# Nanobody substitutions against a Gordonia DUF4333 protein

The target was a DUF4333 domain-containing protein from Gordonia.

Target sequence: MRARIAGGIAAAAVVFAGLTGCSVEASVGGKSVSKSELETKAKAALQPQVNVTFDEFRCQGGLELKTGKTQQCAIQFNNQWQIVNVTATDDDGKFNVKTVPGIVPQPEWAK

Starting nanobody sequence: QVQLQESGGGLVQPGGSLRLSCAASGTTSMGLLVGWYRQAPGKERELVASIDLFGSTNYAESVEGRFTISRDNVKNTLYLQMNSLKPEDTAMYYCRDENYKSWGQGTQVTVSS

Backbone model:
């Protein structure tokens, strides 16, 4: 256990270690995908996993389509934000879209 | 406007089980993170379990392995399955959507010989 927010144990450390987020595969063409195309494709891959509509789906940037390259995105739903990690899984345009369990404050890059 | 109503409480013997329900009404879905809280007489309200939109859960240590939280986003309903109940689980149980300040009336769970 590490450094803590003053006041409350539960409020400062939402750690879902050992919990599995939602993970789906998606694909695009080309050598890279722009921020806006990634937002569209990653959202489209995750949206069917739930029967509600996300209010926002934002990514920090685009993604190089080379195995192991990553990009951070986030879902906003009902005034709460959840991180979504995107990882290129091959060099041919496949990528994995995986939610990170828990909620976070709105990312600065999503403002 | 979201309104939350708890049900399913009652009197049960130690080792017994109960299933609590929390219905959200109005025109909105439950939030991304929702949960169950409880308050025993003379104690502070504490988180029992929470679940996010994708089904990822978090439990208080005292209930882990015995309680299971779940949600149905179509029905806007939150559930708490409580197994192996102990006298120390006796409390008023509340559901809460973390975006909203209001508490409902709760549902009483009493575990007694």
């Amino acid at each position: 256990m590490r450094a803590r927010i003053a006041g409350g144990i539960a409020a400062a450390a939402v750690v879902f270690a050992g919990l599995t987020g939602c993970s789906v595969e998606a694909s695009v063409g080309g050598k890279s995908v722009s921020k806006s195309e990634l937002e569209t494709k990653a959202k489209a891959a995750l949206q069917p996993q739930v029967n509600v509509t996300f209010d926002e789906f934002r990514c920090q940037g685009g993604l190089e389509l080379k195995t192991g390259k990553t990009q951070q995105c986030a879902i906003q739903f009902n005034n709460q934000w959840q991180i979504v990690n995107v990882t290129a899984t091959d060099d041919d345009g496949k990528f994995n879209v995986k939610t990170v369990p828990g909620i976070v404050p709105q990312p600065e890059w999503a403002k | 406007q979201v309104q939350l109503q708890e049900s399913g409480g009652g009197l049960v013997q130690p080792g017994g089980s109960l299933r609590l329900s929390c219905a959200a009404s109005g025109t909105t879905s439950m939030g991304l993170l929702v949960g169950w809280y409880r308050q025993a007489p003379g104690k502070e309200r504490e988180l029992v379990a929470s679940i996010d939109l994708f089904g990822s859960t978090n439990y208080a240590e005292s209930v882990e392995g015995r309680f299971t939280i779940s949600r149905d986003n179509v029905k806007n309903t939150l559930y708490l399955q409580m197994n192996s109940l102990k006298p120390e689980d006796t409390a008023m149980y509340y559901c809460r959507d973390e975006n909203y300040k209001s508490w409902g009336q709760g549902t009483q769970v009493t575990v007694s010989s």

All structures and binding outcomes described here were predicted by computation, and none was measured in an experiment.

1. The first design changed D to F at position 52, in the binder's CDR2 loop (numbered sequentially along the chain). The aspartate had hydrogen-bonded to target Q82. Predicted affinity fell sharply, and the starting nanobody remained the current lead. No reliable binding pose emerged, perhaps because a bulky ring could neither fit here nor replace the polar contact.

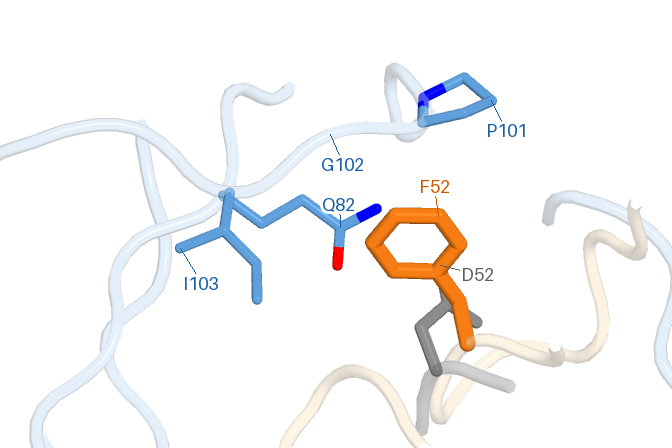
D to F at position 52, with the old side chain gray, the new one orange, and target Q82, P101, G102 and I103 blue. Here and below, any dashes link polar atoms that lie close in one sampled model; the discussion ignores those that don't recur across predictions.

2. The substitution F to I at position 54 removed a CDR2 ring that lay against target C22, V50, F54, I75, Q82 and T99. This design came out behind in the prediction. Isoleucine reached only target L46, I75 and T99, and the binder shifted, losing hydrogen bonds to target Q80 and T20. The smaller, branched side chain probably filled this largely hydrophobic pocket less well.

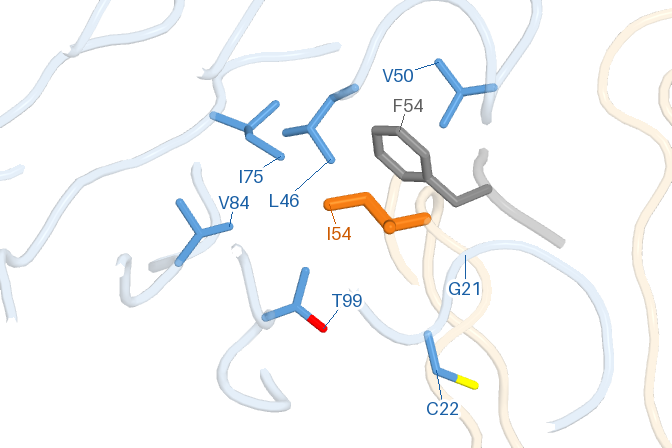
F to I at position 54, among target C22, L46, V50, I75 and T99.

3. Two CDR2 substitutions came together: F to R at position 54, in the same pocket, and T to F at position 57, which had only grazed target L19. The calculation strongly disfavored the pair and gave no dependable complex. Burying a charge among hydrophobic residues was a plausible cause, although the two effects were not separated.

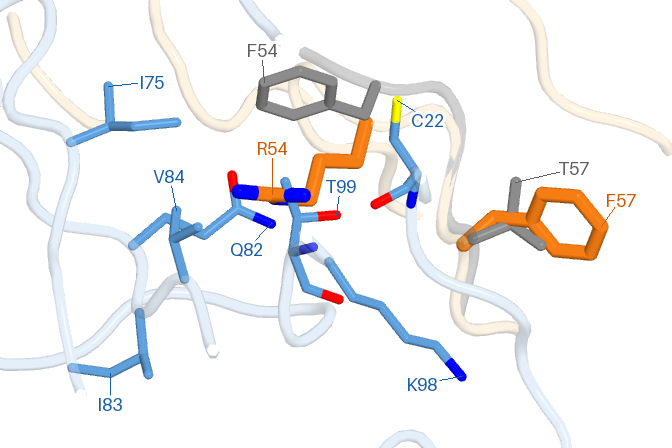
F to R at position 54 and T to F at position 57, overlaid on the earlier pose near target C22, I75, Q82 and T99.

4. The next design combined S to G at position 50 with N to M at position 58. Neither CDR2 residue had made a consistent target contact. Predicted affinity rose, and this became the current lead. M58 lay along target F16, A17, G18 and L19, while G50 brushed F16 and L19. Binder L33 and framework L47 also met target F16, although hydrogen bonds to target Q80 and Q82 were lost. Methionine probably offered this greasy loop a matching surface, and glycine may have made room for it, but neither was tested alone.

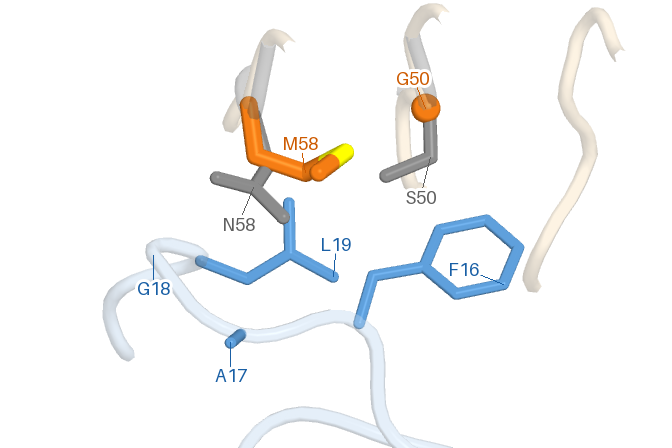
S to G at position 50 and N to M at position 58 beside target F16 to L19, with the old binder overlaid on the new pose.

5. L to W at position 33, in CDR1, was paired with E to M at position 98, in CDR3. Both old residues had rested on target V14 and F16. The predicted effect was strongly negative. In a shifted pose, W33 engaged target Q80, P101, G102 and I103, M98 scarcely reached Q80, and binder M58 lost target G18 and L19. The new contacts apparently did not repay a looser hold on the hydrophobic loop.

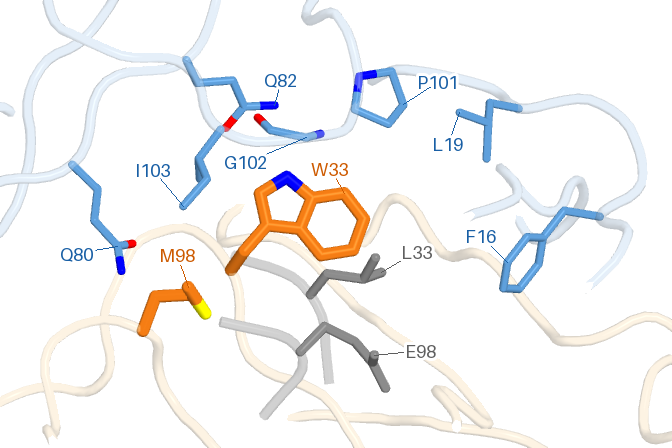
L to W at position 33 and E to M at position 98, near target F16, Q80 and P101 to I103.

6. This design carried S to V at position 29 and L to Y at position 53. The backbone of S29, in CDR1, had hydrogen-bonded to target N78, while L53, in CDR2, had touched target V50, V52 and F77. Predicted affinity decreased greatly, and the binder could not be placed with confidence. Either larger side chain might have crowded its site.

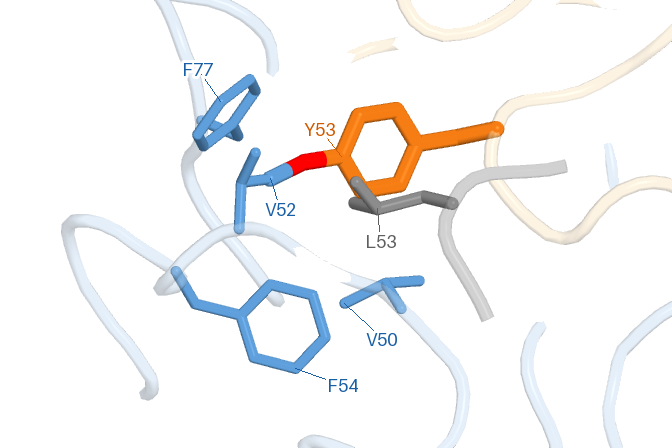
L to Y at position 53, beside target V50, V52, F54 and F77.

7. E to D at position 98 shortened the side chain lying against target V14 and F16 by one methylene. The design came out far behind in the prediction. Aspartate only skimmed target Q80, and binder L33 and L47 lost target V14 and F16, respectively. Because the charge was unchanged, glutamate's reach seemed to matter, perhaps by helping to hold the target loop in place.

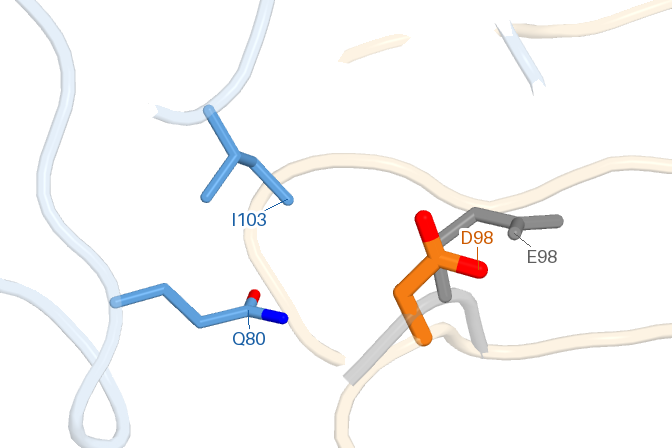
E to D at position 98 near target Q80 and I103, with the old binder overlaid on the new pose.

8. V to Y at position 34 and G to F at position 50 put rings where the binder had lightly touched target F16 and, from position 50, L19. The calculation disfavored this design. F50 met target V14 and F16, but Y34 found no stable partner. The pose moved, parting binder L47 from target F16 and binder S56 from target T20. The added bulk may have displaced the loop.

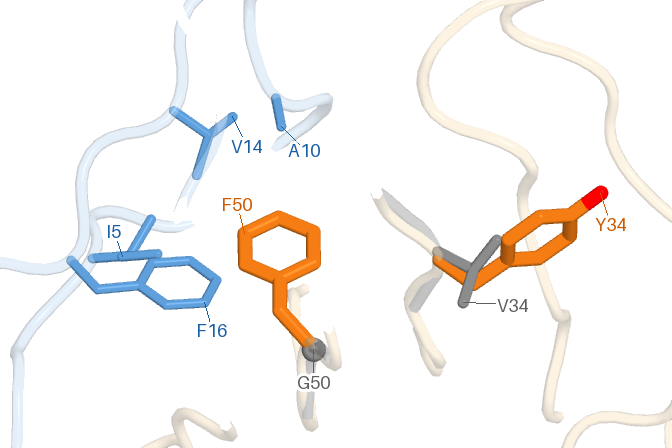
V to Y at position 34 and G to F at position 50 near target V14 and F16, with the old binder overlaid on the new pose.

9. E to M at position 98 was then made alone, replacing the glutamate beside target V14 and F16. Predicted affinity fell. Methionine settled on target I103 instead, and binder L47, S56 and M58 lost contacts with target F16, T20 and G18, respectively. As with aspartate, leaving the loop was the likely cost, and greater hydrophobicity did not compensate.

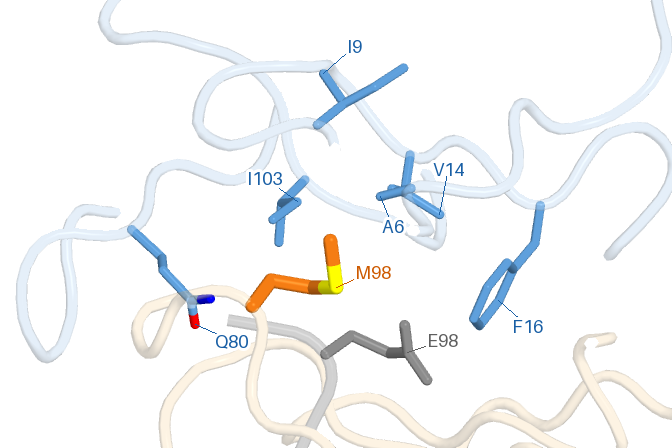
E to M at position 98, with target V14, F16, Q80 and I103.

10. T to Y at position 57 enlarged a residue that had made only glancing contact with target G18 and L19. The predicted effect was negative. Tyrosine reached target M1, at the start of the chain, but the contacts did not explain the decline.

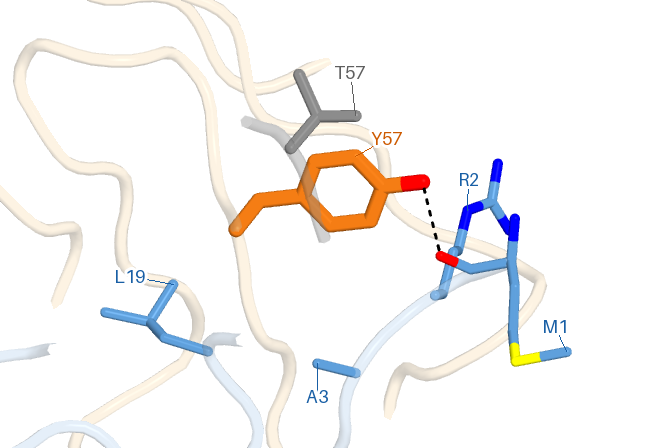
T to Y at position 57, near target M1, R2, A3 and L19.

11. In CDR1, G to S at position 31 accompanied L to F at position 32. Glycine had brushed target F77, N78 and Q80; leucine had sat against F77, Q80, W81 and I103, with a backbone hydrogen bond to Q80. The pair came out behind in the prediction. F32 added target I75 and Q82 but lost W81, S31 grazed Q80, and binder D97 lost its hydrogen bond to that glutamine. A disturbance around target Q80, from either substitution, was a possible cause.

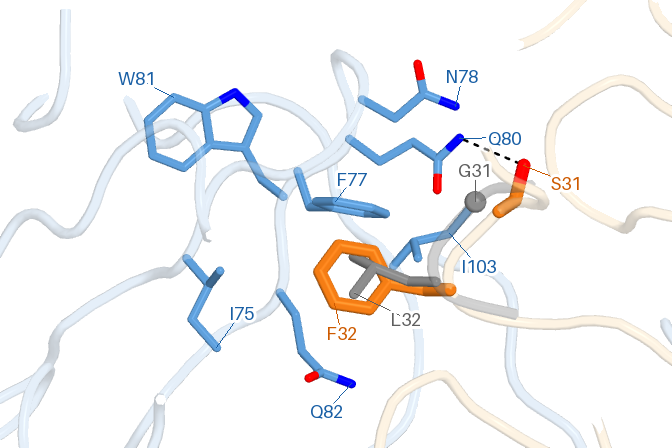
G to S at position 31 and L to F at position 32, near target I75, F77, Q80 and Q82.

12. S to G at position 29 removed the side chain from a residue whose backbone had bonded to target N78. Predicted affinity increased, making this the current lead. Glycine itself hardly touched N78, but new hydrogen bonds joined the binder's L33 backbone to target Q80 and binder N99 to the backbone of target N79. Glycine's flexibility may have let CDR1 settle more comfortably.

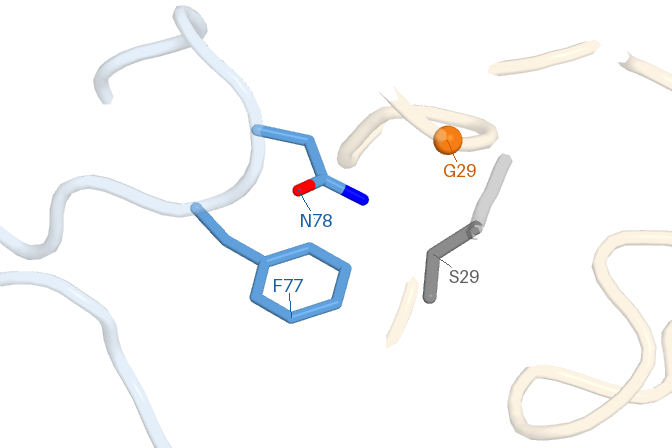
S to G at position 29, beside target F77 and N78.

13. L to M at position 53 was combined with F to L at position 54. The old leucine had contacted target V50, V52, F54 and F77, and the old phenylalanine target C22, Q49, V50, F54, I75 and T99. Predicted affinity fell steeply, with no trustworthy pose. Both replacements were hydrophobic, which suggested that this patch also required a particular shape, consistent with design 2.

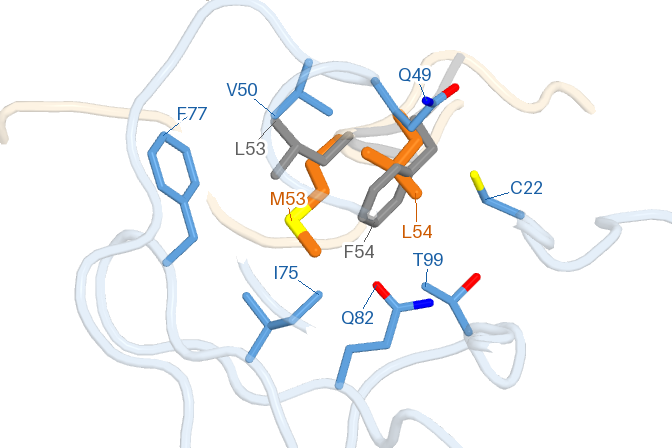
L to M at position 53 and F to L at position 54, overlaid on the earlier pose near target C22, V50, I75 and F77.

14. L to F at position 32 returned, now with N to H at position 99. Leucine had touched target F77, Q80, W81, Q82 and I103; the CDR3 asparagine had touched Q80 and bonded to the N79 backbone. The calculation favored this design, which became the current lead. F32 exchanged target I103 for I75 and kept the backbone bond to Q80, while H99 rested on Q80. Binder L33 gained target V15, and framework N73 gained target V52. The ring may have covered the target's strands better, although its different partner and background in design 11 left the credit uncertain.

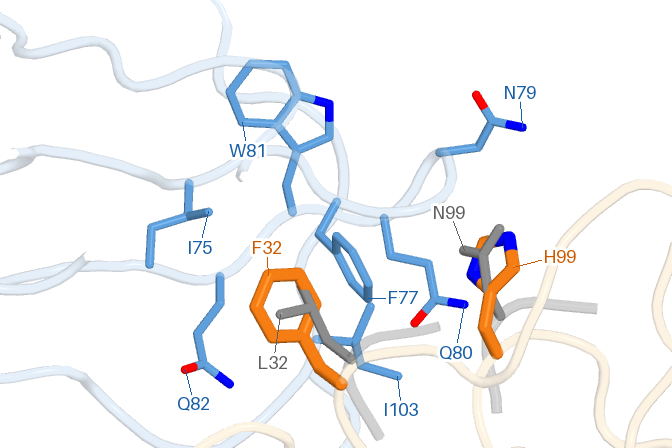
L to F at position 32 and N to H at position 99, near target I75, F77, N79, Q80 and W81.

15. F to Y at position 32 added a hydroxyl to the ring lying against target I75, F77, Q80, W81 and Q82. A large decrease in predicted affinity followed. Tyrosine hydrogen-bonded to target Q82 and met G102 and I103, but left I75, F77 and W81. The hydroxyl was probably poorly tolerated in the hydrophobic site and drew the ring away.

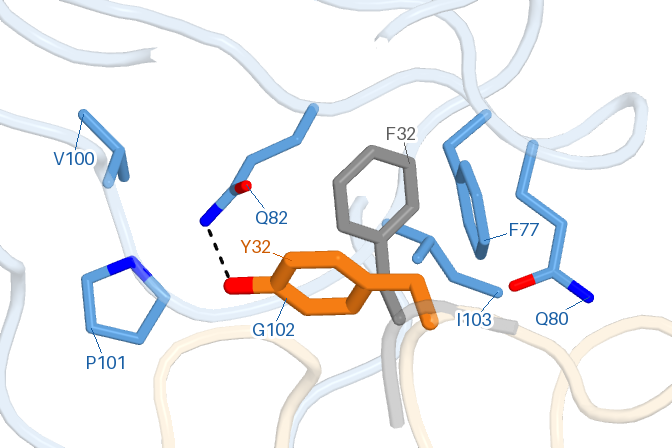
F to Y at position 32, near target F77, Q80, Q82, G102 and I103.

16. G to N at position 29 restored a side chain where the current lead made a backbone hydrogen bond to target N78. The design was disfavored by the calculation. Asparagine kept that bond and reached target F77, while binder T27 gained a bond to N78 and binder M30 lost one. Since glycine also outperformed serine, backbone freedom seemed more valuable here than added contact.

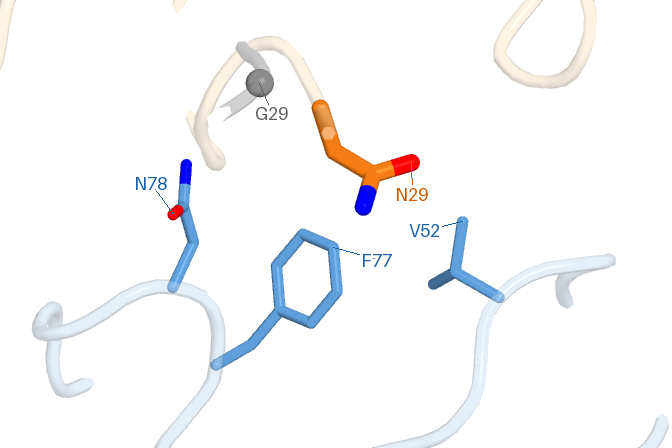
G to N at position 29, near target V52, F77 and N78.

17. M to N at position 58 and H to N at position 99 restored two starting residues. Methionine had lain against target F16 and L19, and histidine against target Q80. Predicted affinity decreased. N99 still touched Q80, whereas N58 bonded to the backbone of target V15 and A17 and touched G18 and L19. Both binder positions 47 and 58 lost target F16, a plausible cost, though a contribution from position 99 could not be excluded.

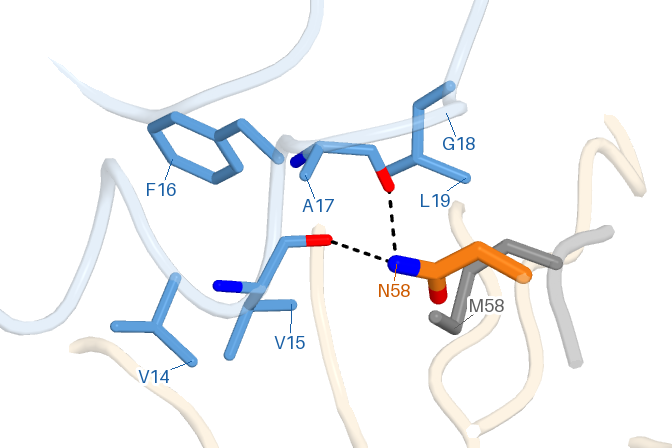
M to N at position 58, along target V14 to L19.

18. H to Y at position 99 placed a larger ring where histidine had met target Q80. Predicted affinity was essentially unchanged, and the current lead was kept. Tyrosine retained Q80 and added target I103, suggesting that the site accepted either ring and that the extra contact mattered little.

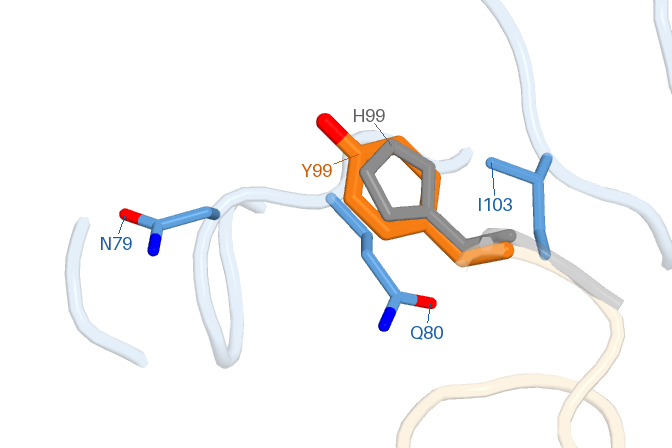
H to Y at position 99, near target N79, Q80 and I103.

Design 14 was the best overall and came out far ahead of the starting nanobody in the prediction, with a confidently modelled interface. It carried S to G at position 29, L to F at position 32, S to G at position 50, N to M at position 58 and N to H at position 99.

Final sequence: QVQLQESGGGLVQPGGSLRLSCAASGTTGMGFLVGWYRQAPGKERELVAGIDLFGSTMYAESVEGRFTISRDNVKNTLYLQMNSLKPEDTAMYYCRDEHYKSWGQGTQVTVSS

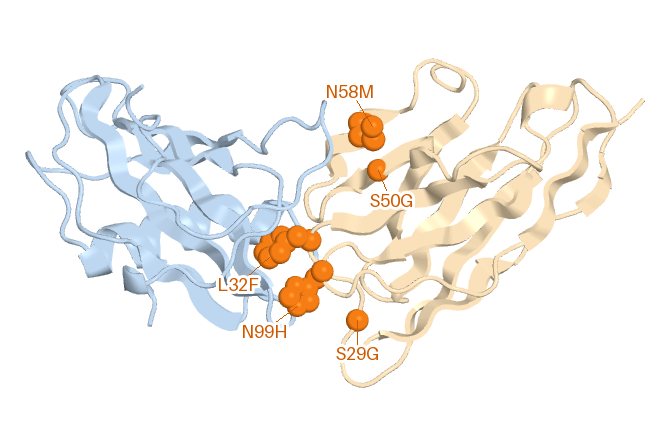
The final complex, with the target pale blue, the binder pale orange and the side chains that differ from the start as orange spheres.

The predictions favored a binder that covered three largely hydrophobic surfaces with closely fitting side chains. Binder F32 lay on the target strands bearing I75, F77 and W81. Binder F54 filled the pocket around target C22, V50, I75 and T99, with binder L53 alongside. Binder L33, L47, M58 and E98 held the target loop around F16, where glutamate did better than either aspartate or methionine at position 98. Hydrogen bonds from the CDR1 backbone to target N78 and Q80, and from binder S56 to target T20, bordered these patches. Glycine was preferred at position 29 and, together with M58, at position 50, while position 99 accepted histidine or tyrosine.

The calculations disfavored a hydroxyl on the ring at position 32, every tested replacement of binder F54, and designs adding aromatic bulk at positions 33, 34, 50, 52, 53 or 57, although among those six only 52 and 57 were tested singly. New contacts generally did not raise predicted affinity when they came at the expense of the three hydrophobic surfaces.